Design review: a minibinder against a Pseudonocardiaceae integrase

A lone phenylalanine, set in a loop among leucine-rich and arginine-rich helices, was the only aromatic residue at this site. The target was an integrase from Pseudonocardiaceae, possibly just one domain of it, and the binder was an 84-residue miniprotein.

Target sequence: MTQPQRDRLAEQQAQLLRALLADGPPPPGFDPRRLDVEATALRSKRRRVVAMIQPDVCTDLEDRFVPLFAEYARAHPRTVGSRAREDAAGFVEWLRENGHLPRVKWWRRRATKSR

Starting binder sequence: SDLELLKYLLDFIEKAIGLFYDEYDDDFDETLIEFLRFAELYIEEFSKSDKAKEYIERLKKAVNNKKEFEKAIKEIKEEIKKES

Predicted complex (target, then binder):
């Protein structure tokens, strides 16, 4: 296997990953509609996992959770080696940076309030 | 050559495996199926190796469990090494 063949293969694999995770165009030989369905499912799954890790935050956001997570996820695609706990922490930090959550002390008090 | 190509593709799949086999989601395999489909398409373009097809089918059977999938990759790499 030559170096140009390895480079082309690596580029096509990276393109597939971007199509699934980062709204990139599909690589040759893949059905764009099928990849879009799978990318949408992966985004839904990513959101559900963050809700499991940070349930109080997501409950506090109510109907804002879905659109805010979509905005966060579009700006912060998952990368190779990232973990779900890190993703959930990144979403919370993003929410704070963008003014959707109070300071950590006050947020933690409100977040622990049960209904 | 054909098995060397498969080994290169498996190295990439191993790098991507952690995206969807984290501590909360051992069962999600749709990304792996697309990478295995990529491997099938690429091998068919350059080869008609029955052995490479057998290895890909073995990986498809293991996708629902991360540890079994990682074990299958390691076993296949060792088998390719022995045939070199």
């Amino acid at each position: 296997m030559t170096q140009p063949q390895r480079d082309r293969l690596a580029e096509q694999q990276a393109q597939l990953l971007r199509a699934l995770l980062a709204d990139g165009p599909p690589p040759p030989g893949f059905d764009p509609r099928r990849l879009d369905v799978e990318a949408t499912a992966l985004r839904s799954k990513r959101r559900r996992v963050v809700a499991m890790i940070q349930p109080d935050v997501c409950t506090d956001l109510e109907d804002r959770f879905v659109p805010l997570f979509a905005e966060y996820a579009r700006a912060h695609p998952r990368t190779v080696g990232s973990r779900a706990r890190e993703d959930a922490a990144g979403f919370v930090e993003w929410l704070r940076e963008n003014g959707h959550l109070p300071r950590v002390k006050w947020w933690r008090r409100r977040a622990t309030k049960s209904r | 050559s054909d098995l060397e190509l498969l080994k290169y593709l498996l190295d990439f799949i191993e790098k991507a495996i952690g995206l969807f086999y984290d501590e909360y989601d051992d069962d999600f395999d749709e990304t792996l199926i697309e990478f295995l489909r990529f491997a099938e398409l690429y091998i068919e373009e350059f080869s008609k190796s029955d052995k490479a097809k057998e290895y890909i089918e073995r990986l498809k059977k293991a996708v629902n469990n991360k540890k079994e999938f990682e074990k299958a990759i390691k076993e296949i790499k060792e088998e390719i090494k022995k045939e070199s």

All structures and outcomes here were computed from models of the interface, not measured. Each variant was compared with the reference, meaning the best design up to that point, and every mutation was in the binder.

1. F20E and E23Q changed helix 1 and the following loop. The starting design could not be placed reliably on the target, so neither old residue had known partners. The predicted effect was negative. The variant could not be placed either, leaving no contacts to explain the result.

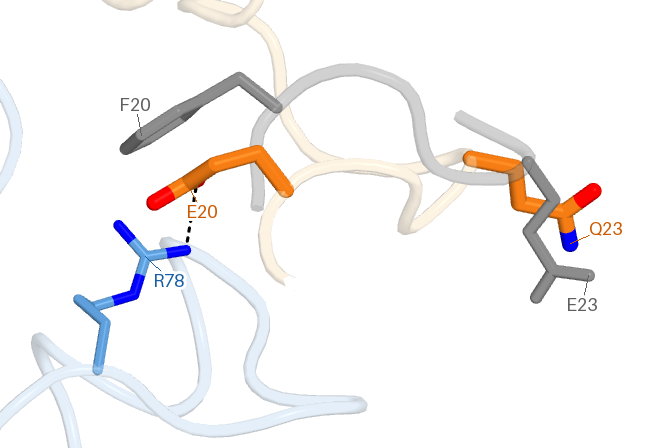
F20E and E23Q near target Arg78, with the old binder overlaid on the new pose, old side chains in gray, new ones in orange and target residues in blue. Dashes in these pictures mark polar contacts in a single prediction; some don't hold up in repeat predictions, and the text doesn't count them.

2. R37N and F46M removed a positive charge and an aromatic ring from helix 2, neither with assignable contacts. The pair was predicted to be deleterious. The binding geometry remained uncertain, as did the cause.

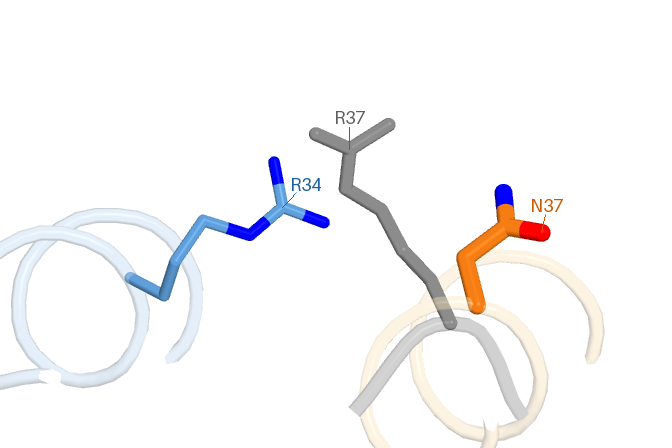
R37N near target Arg34, with the old binder overlaid on the new pose.

3. F20A and E23Q cut Phe20 back to a methyl group and neutralized Glu23, both still without known partners. This was a predicted loss. No dependable arrangement emerged to account for it, and the starting design remained the reference.

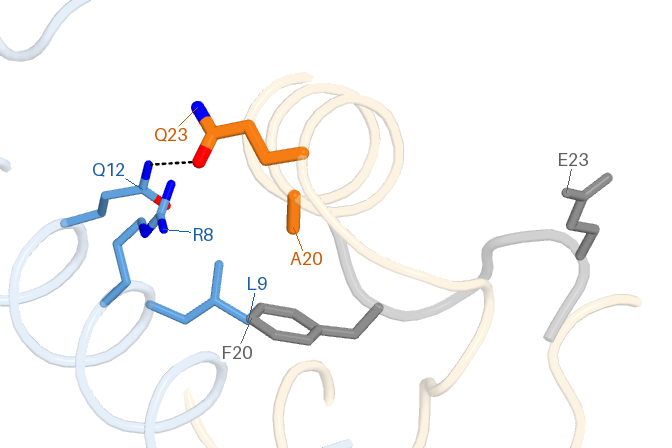
F20A and E23Q near target Arg8, Leu9 and Gln12, with the old binder overlaid on the new pose.

4. Y24F removed a hydroxyl from the loop, and F38L shrank a hydrophobic side chain in helix 2, where contacts were likewise undefined. Together they were predicted to boost binding and were carried forward. The binder now had a defined position: Phe24 lay against target Val49, Met52, Ile53 and Arg85, and Leu38 against target Leu9, Gln12, Gln13 and Phe30. A less polar ring and a smaller side chain may have fitted these patches better, though their contributions could not be separated.

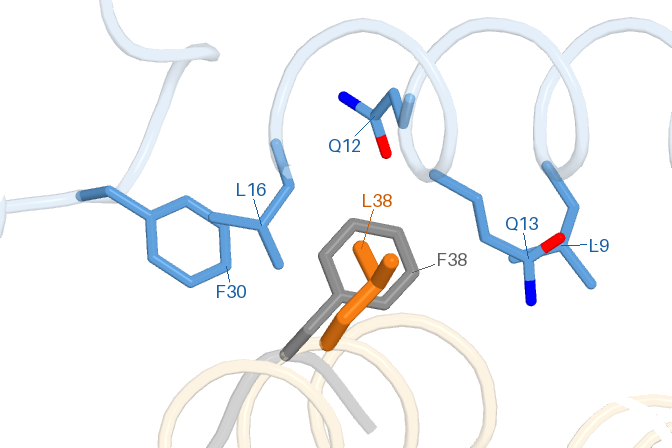
F38L with target Leu9, Gln12, Gln13, Leu16 and Phe30.

5. Y8Q and L9I altered helix 1, where Tyr8 touched target Met1, Arg6 and Leu9, and binder Leu9 also met target Leu9. The result was a predicted gain, and this became the reference. Gln8 hydrogen-bonded to the backbone of target Arg6, both new residues retained contact with target Leu9, and binder Leu19 reached target Leu21. The hydrogen bond plausibly helped anchor the helix, although Ile9 may also have contributed.

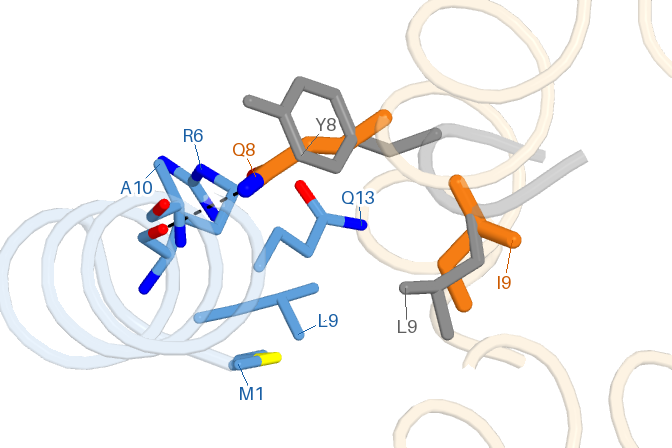
Y8Q and L9I with target Met1, Arg6, Leu9, Ala10 and Gln13.

6. Q8E and L38K replaced the glutamine bonded to target Arg6 and the leucine resting on target Leu9, Gln12, Gln13 and Phe30. They were predicted to diminish binding sharply. The binder no longer settled convincingly anywhere. Burying lysine's charge was probably costly, and glutamate, unlike glutamine, could not donate a hydrogen bond to a backbone carbonyl.

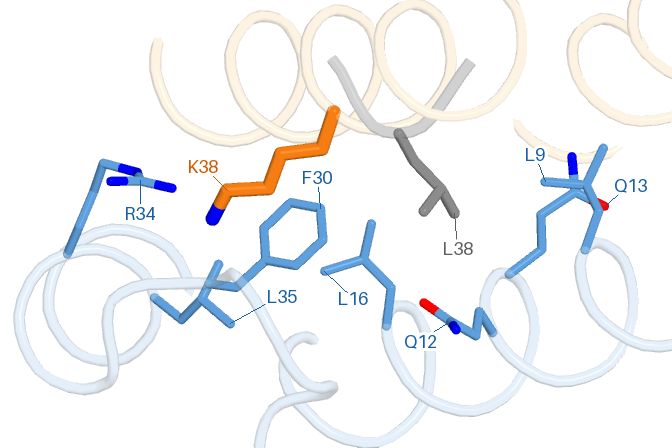
L38K near target Leu9, Gln13, Leu16 and Phe30, with the variant overlaid on the earlier pose.

7. L19I and E34R affected both helices. Leu19 contacted target Leu21, Arg78 and Thr79, while Glu34 formed a salt bridge with target Arg34 and lay against Leu16, Phe30, Leu35 and the like-charged Glu38. The predicted loss was large, and the placement became unreliable. An arginine facing target Arg34 could have turned attraction into repulsion, and isoleucine's branching near the backbone may have fitted poorly.

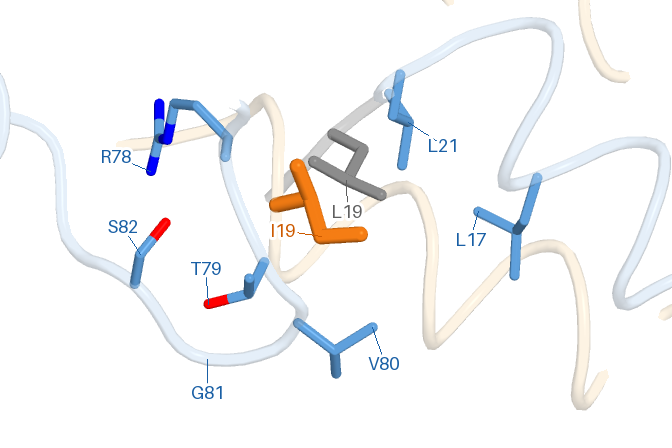
L19I with target Leu17, Leu21 and Arg78 through Ser82.

8. F12G and A16N changed the middle of helix 1, where Phe12 covered target Gln13, Leu17 and Val80, and Ala16 also touched Val80. The predicted effect was strongly negative, with no trustworthy complex. Glycine probably left a hydrophobic gap and loosened the helix, while asparagine brought a polar group toward the valine.

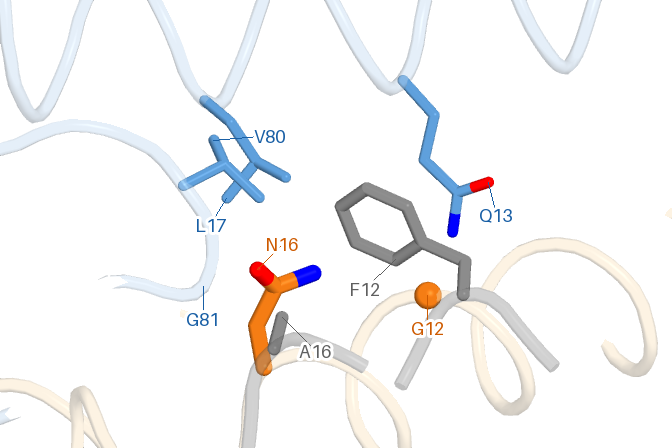
F12G and A16N with target Gln13, Leu17, Val80 and Gly81.

9. A16E and R37E put acids in place of Ala16, beside target Val80, and Arg37, near the like-charged target Arg34. The pair was predicted to be very harmful, and the binder's position became uncertain. Although the charge reversal looked favorable, any benefit may have been outweighed by crowding a glutamate against the valine.

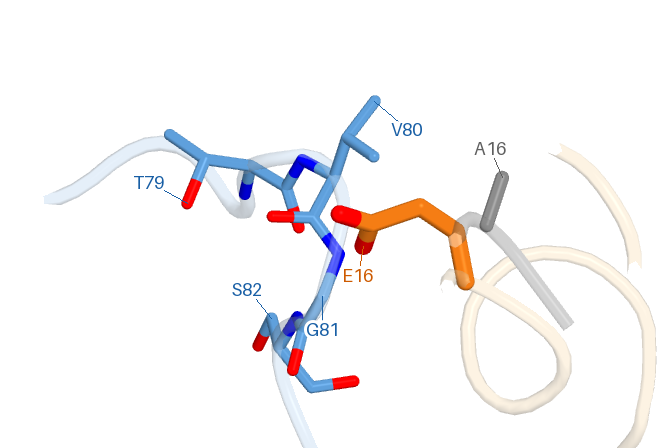
A16E near target Thr79 through Ser82, with the variant overlaid on the earlier pose.

10. E4Q and E34L removed two acids: Glu4, which had no consistent partner, and Glu34, which paired with target Arg34. Binding was predicted to diminish. Leu34 met target Leu20, Phe30, Leu35 and Glu38, but the salt bridge disappeared, as did a backbone hydrogen bond between binder Lys15 and target Gly81. New hydrophobic contacts apparently did not compensate.

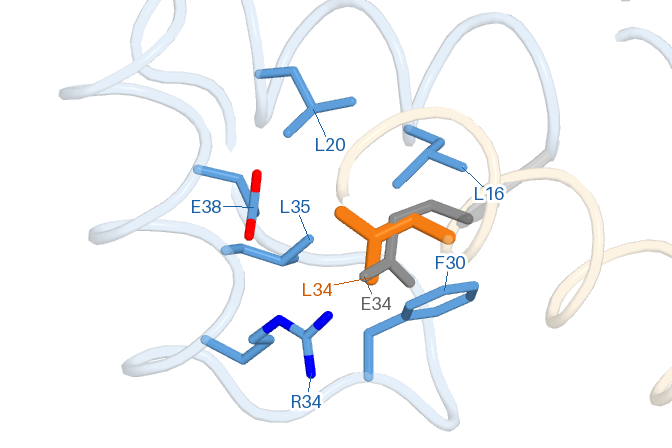
E34L with target Leu20, Phe30, Arg34, Leu35 and Glu38.

11. T31V and E45I made helix 2 more hydrophobic. Thr31 sat against target Leu20, Glu38 and Leu42, whereas Glu45 only grazed target Arg8. A large predicted loss followed, leaving no reliable binding geometry. The contacts did not explain its size, though valine, similar in shape to threonine, lacked a potentially useful hydroxyl.

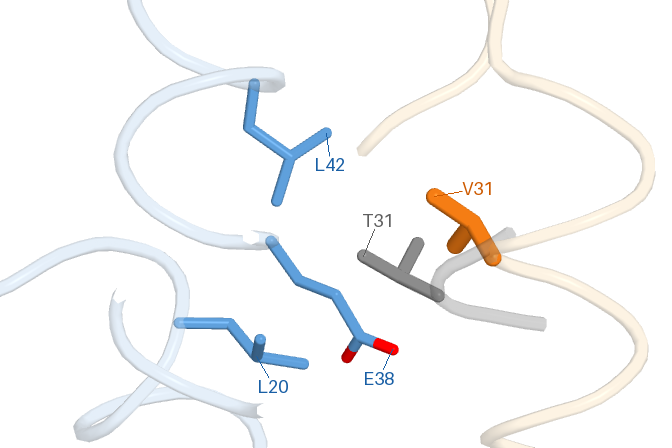
T31V near target Leu20, Glu38 and Leu42, with the variant overlaid on the earlier pose.

12. D2E lengthened a residue with no lasting target contact, and E34W replaced the acid paired with target Arg34. The combination was predicted to be deleterious. Trp34 spread over target Leu16, Phe30, Arg34, Leu35 and Glu38 but could form no salt bridge. Binder Lys15 again lost its backbone hydrogen bond, and binder Asp29 approached the like-charged target Glu38. As with leucine, bulk seemed a poor substitute for charge pairing.

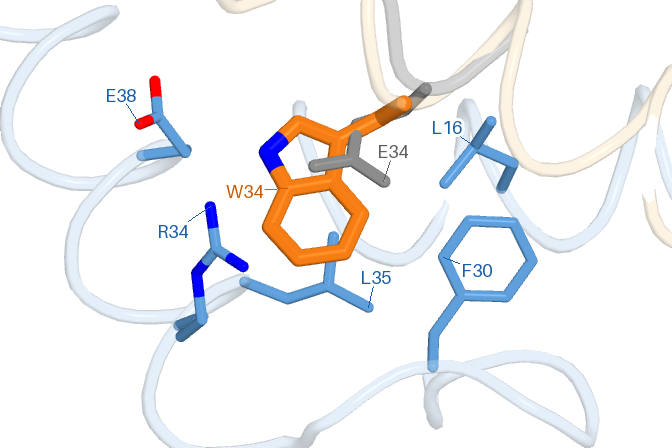
E34W with target Leu16, Phe30, Arg34, Leu35 and Glu38.

13. L5I and Y42L changed two residues that touched target Met1, with Tyr42 also reaching Arg8, Leu9 and Gln12. The predicted gain was large, and both mutations were kept. The binder shifted, placing Ile5 on target Arg6 and Leu9, and Leu42 on target Leu9, Gln12, Gln13 and Phe30, the patch previously held by binder Leu38. Binder Glu4 gained a salt bridge with target Arg6, while Phe12 and Phe20 reached target Leu16 and Leu42, respectively. Binder Lys15 lost its backbone hydrogen bond, and Asp29 and Thr31 each lost a leucine contact. Removing the bulky tyrosine may have allowed closer seating, but neither mutation was tested alone.

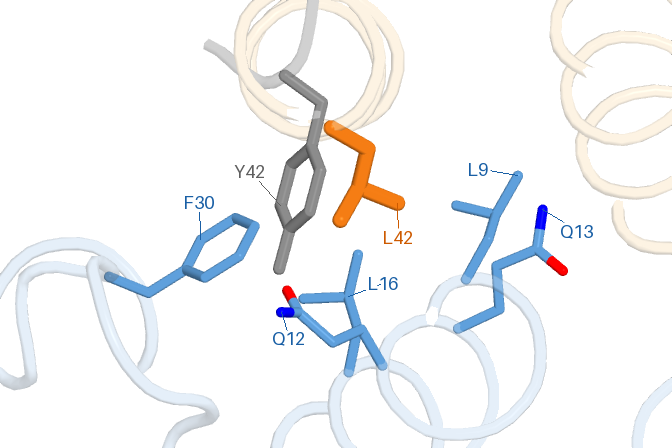
Y42L near target Leu9, Gln12, Gln13, Leu16 and Phe30, with the old binder overlaid on the new pose.

14. E34M and F46H replaced Glu34, still paired with target Arg34, and Phe46, which lay across target Arg8, Leu9 and Gln12. They were predicted to be highly deleterious. Met34 touched target Leu20 and Glu38 without a salt bridge, and His46 hydrogen-bonded to target Gln12. Binder Ile5, Leu19 and Leu38 each lost a leucine contact, suggesting a loosening that the new bond did not offset.

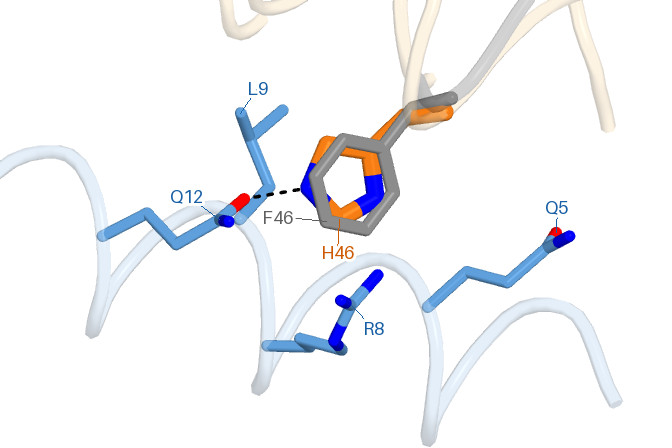
F46H with target Gln5, Arg8, Leu9 and Gln12.

15. G18E added an acid to helix 1 where glycine had no regular partner, and D22N neutralized a loop residue touching target Val49. The predicted effect was severely negative, and the binder could no longer be placed with confidence. The earlier contacts offered no clear explanation.

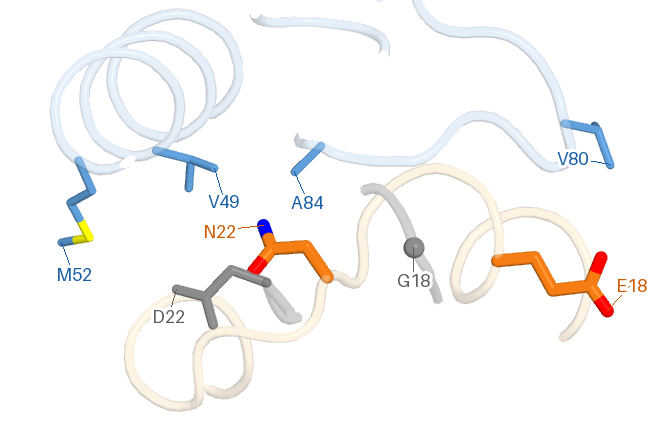
G18E and D22N with target Val49, Met52, Val80 and Ala84.

16. G18E and F46H changed the non-contacting Gly18 and the ring lying on target Arg8, Leu9 and Gln12. This was a large predicted loss. Glu18 merely brushed target Ser82, while His46 bonded to target Gln12 and kept Leu9 but left Arg8. Both histidine variants suggested that a hydrophobic ring suited position 46 better, although Glu18 had also appeared in two large losses.

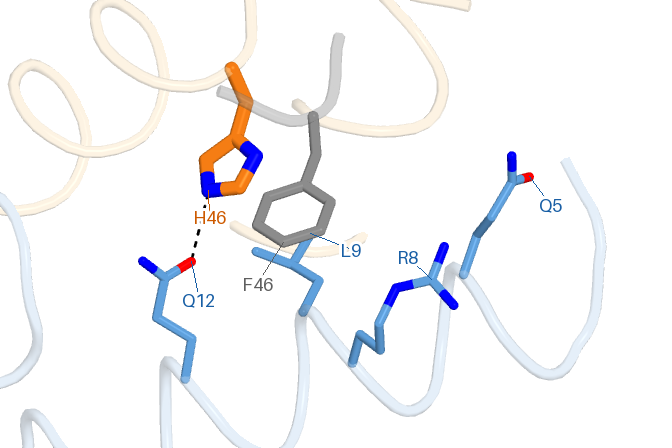
F46H with target Gln5, Arg8, Leu9 and Gln12.

17. T31K and L38F enlarged Thr31, now beside target Ala41, and Leu38, now among target Leu20, Phe30, Arg34 and Leu35. The pair was predicted to be harmful. Lys31 kept the alanine contact, while Phe38 exchanged target Leu20 for Leu16 and Glu38, and binder Leu42 lost target Gln12. The larger ring may have nudged helix 2 out of position, consistent with the earlier predicted gain that included F38L.

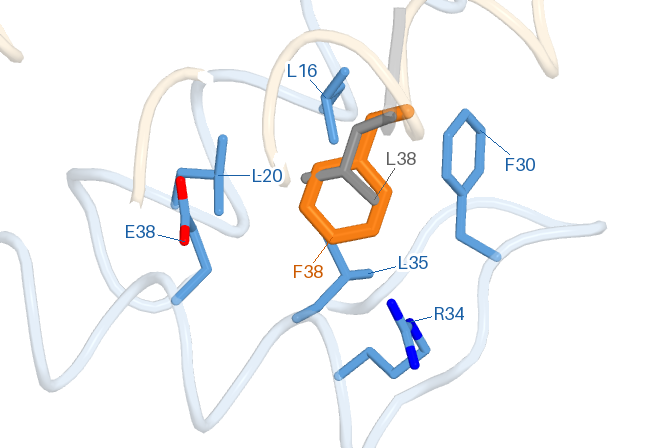
L38F with target Leu16, Leu20, Phe30, Arg34, Leu35 and Glu38.

18. F12Q and F24M replaced the ring on target Gln13, Leu16 and Leu17 and the ring on target Met52. They were predicted to diminish binding greatly, and no dependable pose remained. As with glycine, losing hydrophobic bulk at position 12 was a likely cause, though the flexible methionine may have contributed.

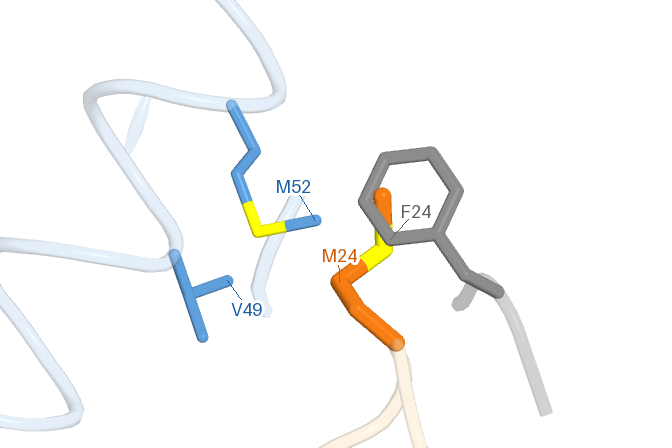
F24M with target Val49 and Met52.

The best design was variant 13, which carried L5I, Y8Q, L9I, Y24F, F38L and Y42L. It showed a large predicted gain over the start and a confidently modelled interface.

Final binder sequence: SDLEILKQILDFIEKAIGLFYDEFDDDFDETLIEFLRLAELLIEEFSKSDKAKEYIERLKKAVNNKKEFEKAIKEIKEEIKKES

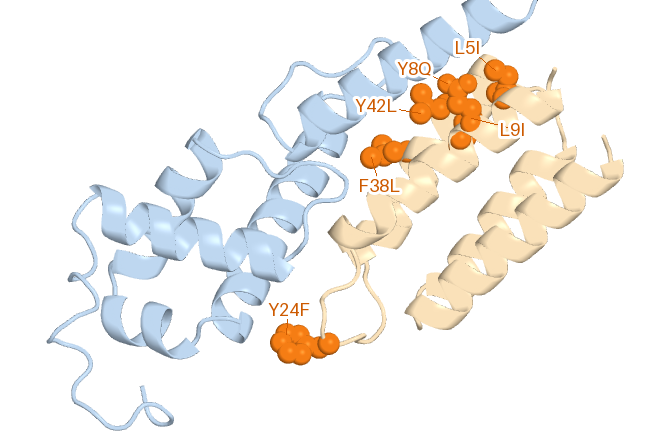
The whole final complex, with the target in pale blue, the binder in pale orange and side chains that differ from the start as orange spheres.

The predictions favored a hydrophobic face, built from two binder helices, over target Phe30 and the nearby leucines. On helix 2, this meant leucines rather than aromatics at 38 and 42, supported by Leu41 on target Phe30, Phe35 on target Leu20 and Phe46 on target Leu9. On helix 1, Ile5, Phe12, Leu19 and Phe20 each met target leucines, and Phe24 in the loop covered target Met52. Around this core, the models favored a hydrogen-bonding glutamine at 8 and acids facing the target's basic residues: Glu4 with Arg6, Asp29 with Lys45 and Glu34 with Arg34.

The predictions disfavored variants with a charge or ring at 38, a tiny or polar residue at 12, a larger polar residue at 16, glutamate at 18, histidine at 46, or any tested replacement of Thr31 or Glu34. Because mutations always came in pairs, each of these single-position preferences remained an inference.